# Substitutions in a minibinder against the flagellar secretion chaperone FliS

Target, FliS from Paenibacillus: MEQRAQNHYMTTQVQTASPGELTLMLYNGCIKFVKLAKSSIEQAKPDDKHQHIVRAQNIIEELQVTLNMEYDISKNLFSLYDYMLHLLNQSDMRKDVEPLIECLGLLTGLRDTWGEAVKEVKLNNKVSI

Starting binder, 63 residues: MTAEELLENIPAEPIKRRFKEGMRKFLGNDEDVSEEEMAEFLEELEKDDELSDKYLDVFLERN

A model of the two together, with the target as the first chain:
């Protein structure tokens, strides 16, 4: 009966979520919305396509405003995000999947890089302890 | 720049505040969200695509 006590989640040993892990979640969500936009174009559903593109753009804008602009890499990321916003606009205006395919490639590369960084930090914590 | 430095320094601390604001809206609760609650919720989002979609709509404020 008392098996539903919080015993289960106390054994996870999950660390607090870092800003980097939250960034990774946003990349995954953005990838999903861009894929949905691509599918909507392929199914000739322009209202759904627009909705998904706006969702993706809002994620990218959030990624931009949360950058620590004191670092040169952040300035490079900001410019890359601007280019991705441009690609999404082009796809939205033209009902064209090709800009989405390029945007997906960029998003996937970013997600993989951040995922490797998260994985490396978690491994270092386990080894240290 | 190390992976740890990348993860902690490039995304600013406001992303946590923003995520917790989204959680308060999504759960209908004005209480502070603890770091543990945030981490647990993030794990649930990773497992459940439908939940993640619904949360992101609230997080992005356009509903």
């Amino acid at each position: 009966m008392e098996q539903r006590a919080q015993n289960h989640y106390m054994t996870t040993q999950v660390q607090t979520a870092s800003p980097g892990e939250l960034t990774l979640m946003l990349y995954n969500g953005c990838i999903k919305f861009v894929k949905l936009a691509k599918s909507s174009i392929e199914q000739a559903k322009p209202d759904d396509k627009h909705q998904h593109i706006v969702r993706a753009q809002n994620i990218i804008e959030e990624l931009q405003v949360t950058l620590n602009m004191e670092y040169d890499i952040s300035k490079n990321l900001f410019s890359l995000y601007d280019y991705m916003l441009h690609l999404l606009n082009q796809s939205d205006m033209r009902k064209d999947v090709e800009p989405l395919i390029e945007c997906l490639g960029l998003l996937t590369g970013l997600r993989d890089t951040w995922g490797e960084a998260v994985k490396e930090v978690k491994l270092n914590n386990k080894v240290s302890i | 720049m190390t992976a740890e430095e990348l993860l902690e320094n490039i995304p600013a601390e406001p992303i946590k505040r923003r995520f917790k604001e989204g959680m308060r809206k999504f759960l209908g609760n004005d209480e502070d969200v603890s770091e543990e609650e945030m981490a647990e919720f993030l794990e649930e989002l990773e497992k459940d695509d439908e939940l993640s979609d619904k949360y992101l709509d609230v997080f992005l404020e356009r509903n």

The site was mostly helical. Binder helix 1 lay against target W114, A117 and V118, and the following loop ran past target N68 and Y71. Helices 2 and 3 covered a hydrophobic patch around target P19, L22 and M25, while helix 4 reached target F33 and the charged K32, R55 and E62. All structures and binding effects here were computed, not measured.

Each variant was made from, and compared with, the best design so far, called the reference.

## 1. L7M and M38A

Binder L7 touched target G20, W114, A117, V118 and V121, and binder M38 touched target A17 and L22. The pair was predicted to destabilize binding and was dropped. M7 retained only target G20, and A38 merely grazed A17. Shortening residue 38 may have loosened the fit, though neither substitution was tested alone.

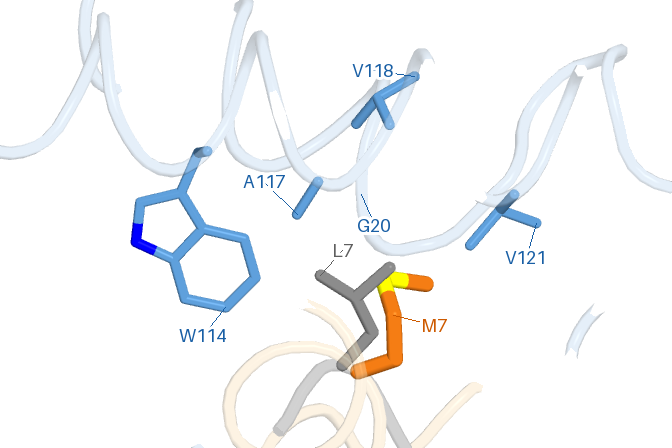
L7M (old side chain gray, new orange) beside target G20, W114, A117, V118 and V121 (blue). The close-ups each come from a single predicted structure, whose polar contacts are dashed; the text counts only contacts that most of the models share.

## 2. I10Y and E43D

Binder I10 packed against target Y71, I73 and W114 and made a backbone hydrogen bond with N68; binder E43 had no stable partner. This variant underperformed the reference in predicted binding. Y10 hydrogen-bonded to target L63 and Y81 but gave up N68, Y71 and I73, while D43 stayed free. The larger ring probably displaced the loop.

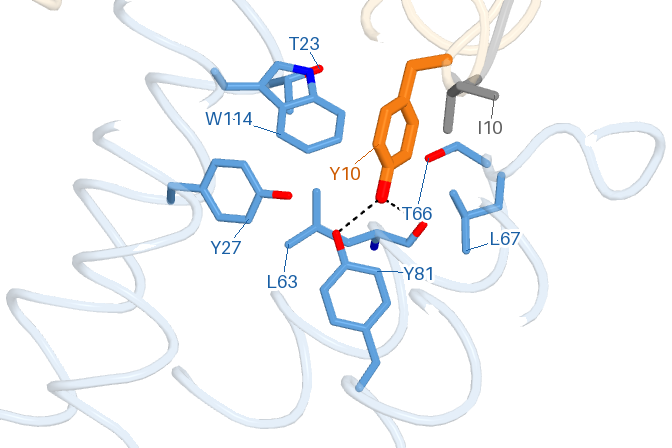
I10Y with target L63, T66, L67, Y81 and W114.

## 3. I10H and L42N

Binder I10 sat against target W114, and L42, in helix 3, covered target E21, L22 and M25. Replacing both lowered predicted affinity sharply. No reliable pose emerged, so I can only infer that polar side chains suited these largely hydrophobic surfaces poorly.

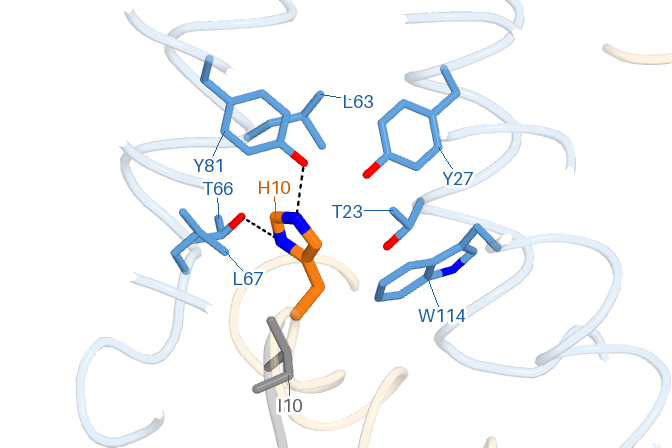
I10H with target T23, L63, L67 and W114.

## 4. N9H and L60Y

Binder N9 contacted target N68 and Y71, and L60, in helix 4, rested on target N58 and I59. Where these substitutions were made, modelled affinity fell steeply. The complex was too uncertain to read contacts from, though either ring might have crowded its site.

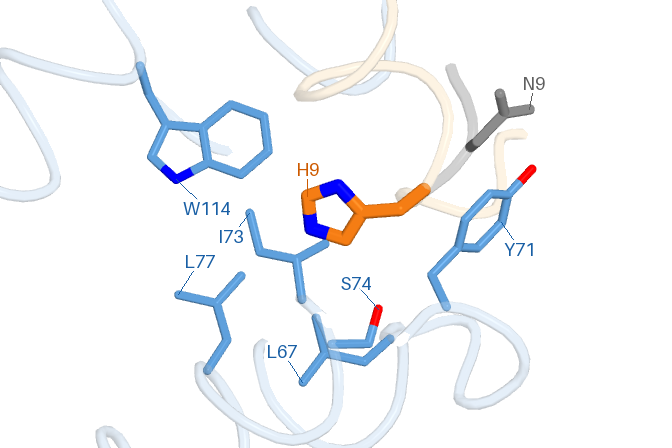
N9H with target Y71, I73 and S74.

## 5. E35D and D57N

Binder E35 touched target T16, and binder D57 formed a salt bridge with target R55. The substitutions produced weaker predicted binding, leaving the starting design as the reference. D35 still reached target T16, but N57 hardly met R55. Losing the charge pair with nothing in its place was the likely cost.

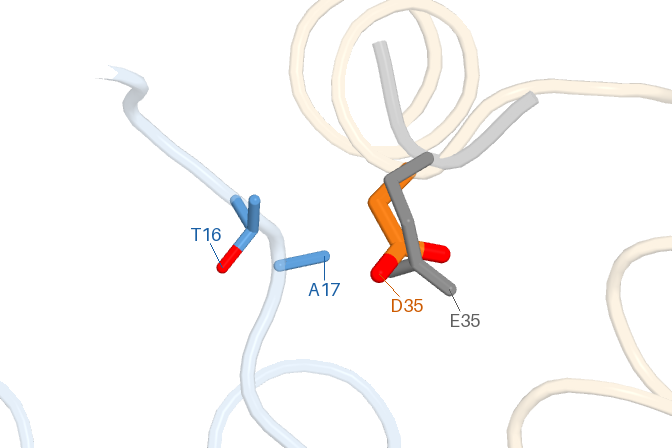
E35D with target T16 and A17.

## 6. L7M and A12G

Binder L7 lay between target G20 and the W114 helix, and A12, opening helix 2, shared a backbone hydrogen bond with target T66. Predicted binding rose, and this variant became the reference. M7 kept the leucine's contacts and added target E21. G12 lost its hydrogen bond, while binder I15 gained target L26. Glycine may have let helix 2 settle differently. Since L7M had also appeared in a weaker variant, its partner substitution seemed to matter.

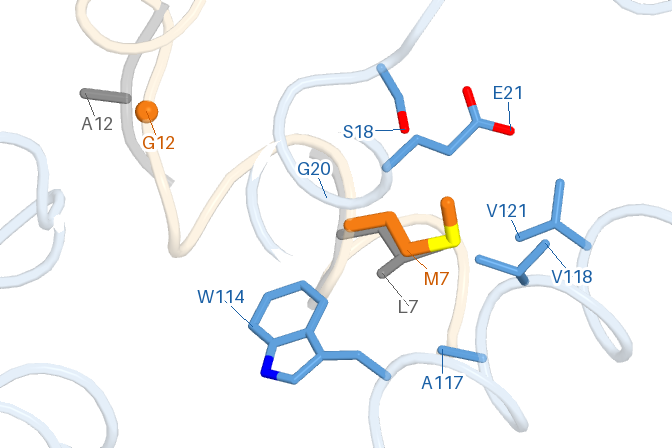
L7M and A12G with target G20, E21, W114 and V118.

## 7. E35Y and L56W

Binder E35 now only brushed target Q15, T16 and A17, while L56, in helix 4, packed against target M25 and F33. The computed verdict was strongly destabilizing. Y35 remained peripheral. W56 added target L26, G29 and I59, but binder A3 and L6 lost their packing on the W114 helix. The bulky indole may have levered the binder away at its other end.

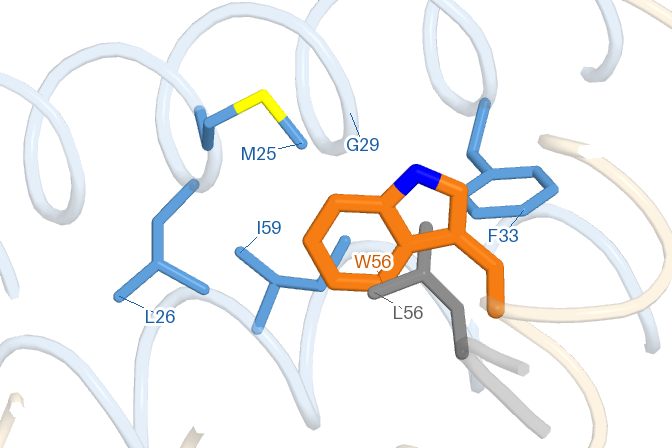
L56W with target M25, L26, G29, F33 and I59.

## 8. K16M and E36D

Binder K16, in helix 2, hydrogen-bonded to the target A17 backbone and lay along S18, P19 and L22; binder E36 skimmed target Q15. The variant fell far short of the reference in predicted binding. M16 kept only target P19 and L22, D36 stayed marginal, and binder M7 and N9 lost hydrogen bonds. Removing the lysine's amine plausibly unsettled the pose.

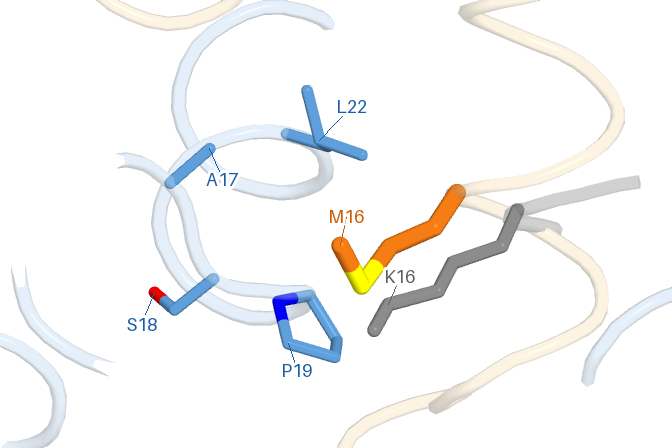
K16M with target A17, S18, P19 and L22.

## 9. N9V and E46Q

Binder N9 made a backbone hydrogen bond to target N68 and touched Y71; binder E46 had no lasting contact. The pair left predicted affinity about unchanged and was not kept. V9 held target Y71 without the hydrogen bond, Q46 stayed free, and binder M7 and I10 shed some contacts. Those interactions were apparently dispensable here.

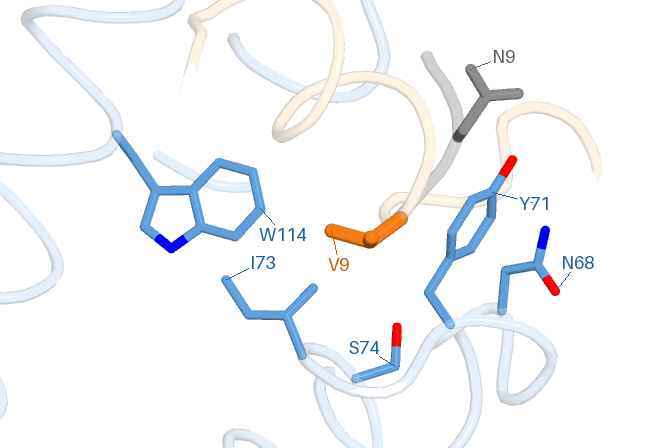
N9V with target N68, Y71, I73 and S74.

## 10. D57E and L60T

Binder D57 paired with target R55, and binder L60 lay on target N58 and I59. With both replaced, modelled affinity climbed, giving a new reference. E57 traded the salt bridge for packing and a backbone hydrogen bond with target R55. T60 kept the leucine's partners and hydrogen-bonded to target R55 and N58. Together they probably fitted this polar edge more closely.

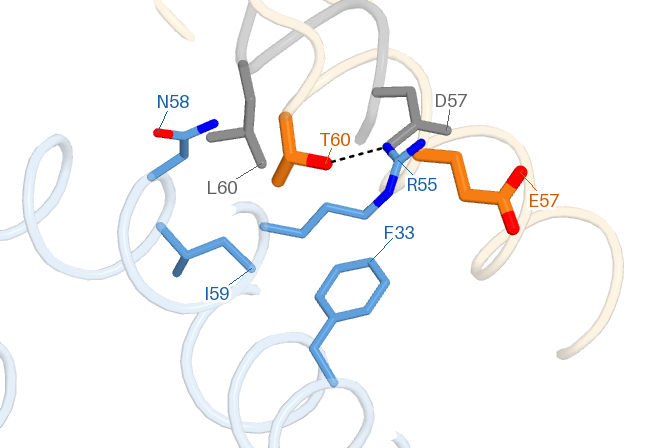
L60T and D57E with target F33, R55, N58 and I59.

## 11. P14R and L42F

Binder P14, in helix 2, touched target T66, and binder L42 covered target A17, E21, L22 and M25. The result was tighter predicted binding, and both substitutions were carried forward. R14 added a hydrogen bond to the target V65 backbone, and F42 kept the same partners, although binder M38, A39 and L56 lost some packing. The new bond, fuller coverage by the ring, or both could account for the gain.

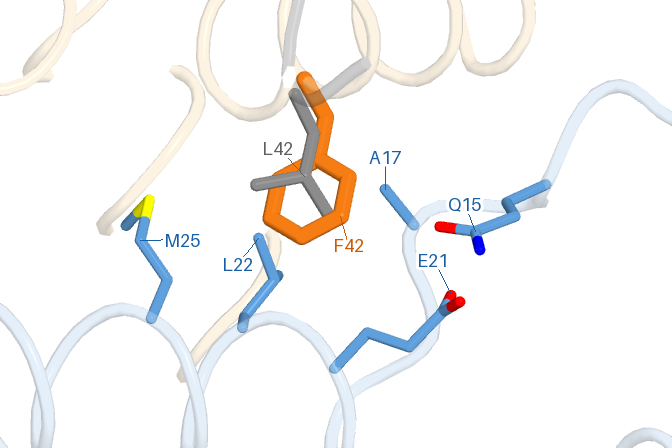
L42F with target A17, E21, L22 and M25.

## 12. E8N and E57D

Binder E8 had no consistent partner, whereas binder E57 lay against target F33 and R55. Given these substitutions, predicted binding dropped. N8 stayed free, and D57 restored the salt bridge to target R55 but lost the packing. Helix 2 also lost contacts. Glutamate's extra methylene may have been worth more than the charge pair.

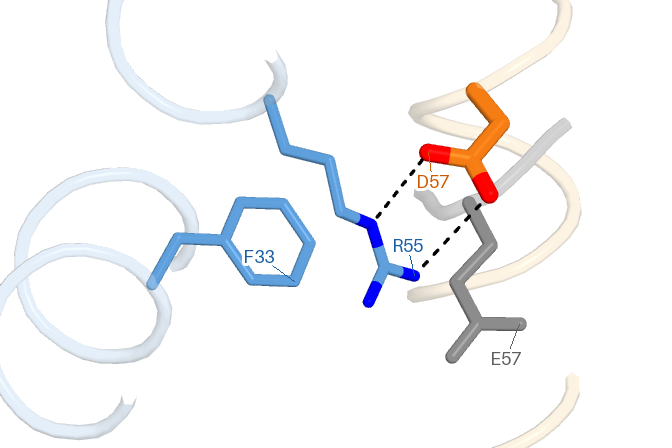
E57D with target F33 and R55.

## 13. P11Q and R18H

Binder P11, in the loop, touched target P19 and W114, and binder R18 formed a salt bridge with target E62. The pair was computed to stabilize binding and entered the reference. Q11 hydrogen-bonded to the backbone of target V65, T66 and L67, and H18 to target E62. The backbone pairing with target N68 passed from binder I10 to N9. Unlike proline, glutamine can donate hydrogen bonds, which probably helped, though its share was not isolated.

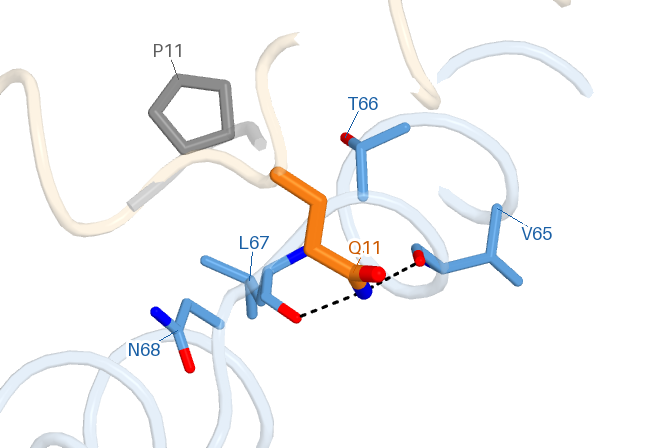
P11Q with target V65, T66, L67 and N68, the old binder superimposed on the new pose.

## 14. N9H and A39L

Binder N9 now hydrogen-bonded to target N68 and S74 and touched Y71; binder A39 met target T16. This variant trailed the reference in predicted binding. H9 kept target N68 and Y71 but exchanged the S74 bond for packing on I73, and L39 added target Q15. As in variant 4, histidine may have fitted poorly, but the contacts did not settle the cause.

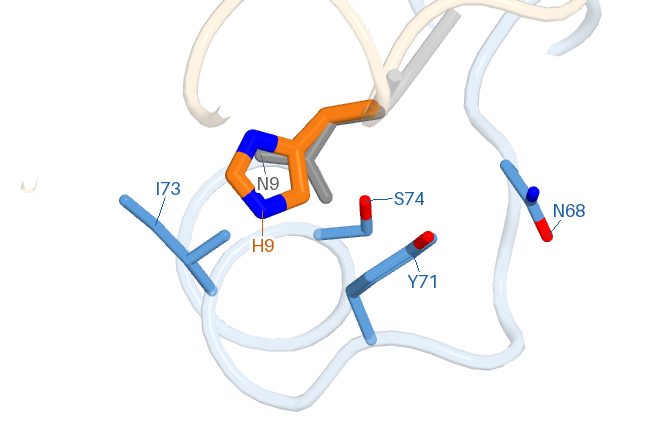
N9H with target N68, Y71, I73 and S74.

## 15. N9S and T60L

Binder N9 bridged target N68 and S74, and binder T60 hydrogen-bonded to target R55 and N58. Changing both kept predicted affinity roughly level, and the reference stood. S9 still bonded to both partners, while L60 simply packed against target N58 and I59. Unless the two effects cancelled, the threonine's hydrogen bonds were not essential.

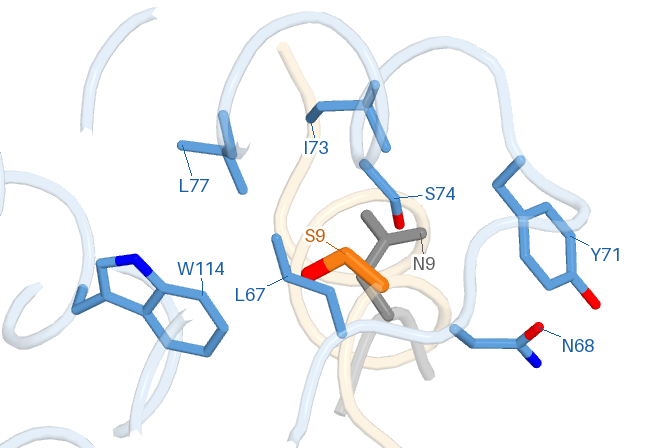
N9S with target N68, Y71, I73 and S74.

## 16. F42V and T60I

Binder F42 spanned target A17, E21, L22 and M25, and binder T60 engaged target R55, N58 and I59. With these substitutions, modelled affinity plunged. V42 reached only target A17, and I60 kept its packing without hydrogen bonds. Because leucine had been tolerated at 60, uncovering the hydrophobic patch was the likelier cause.

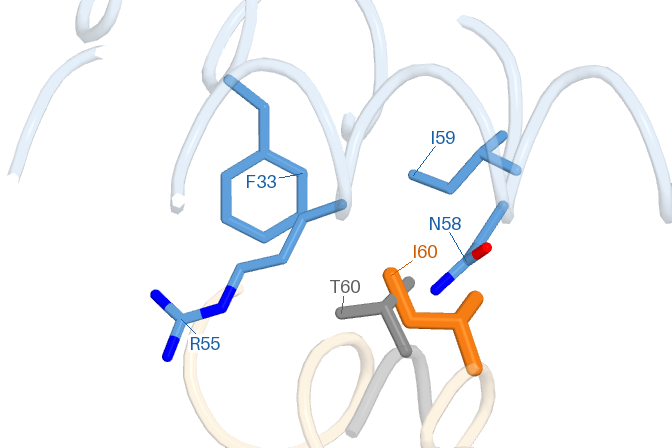
T60I with target F33, R55, N58 and I59.

## The final design and what FliS wants

Variant 13 was the best overall, predicted to bind far better than the start. It carried L7M, P11Q, A12G, P14R, R18H, L42F, D57E and L60T.

Final binder: MTAEELMENIQGERIKRHFKEGMRKFLGNDEDVSEEEMAEFFEELEKDDELSDKYLEVFTERN

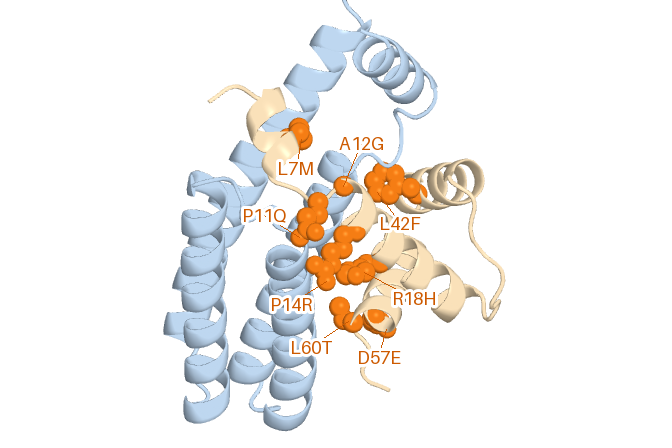
The final complex, with the target pale blue, the binder pale orange and the substituted side chains as orange spheres.

Substitutions came in pairs, so preferences at single positions remain inferences. The predictions favored a hydrophobic center: phenylalanine or leucine at binder position 42, alongside I15 and F19, over target L22 and M25. They also favored methionine or leucine at 7 and isoleucine at 10 against target W114, and leucine at 56 against target F33.

Around that center, they favored hydrogen-bond donors at binder 11 and 14 for the target backbone from V65 to L67, with glycine at 12 between them. Also favored were a compact residue at 9, lysine at 16, a polar partner at 18 for target E62, and glutamate at 57 with threonine or leucine at 60 near target R55.

The predictions argued against small or polar residues at 42, truncation at 38, and rings at 9, 10, 56 or 60, even where a ring brought new contacts.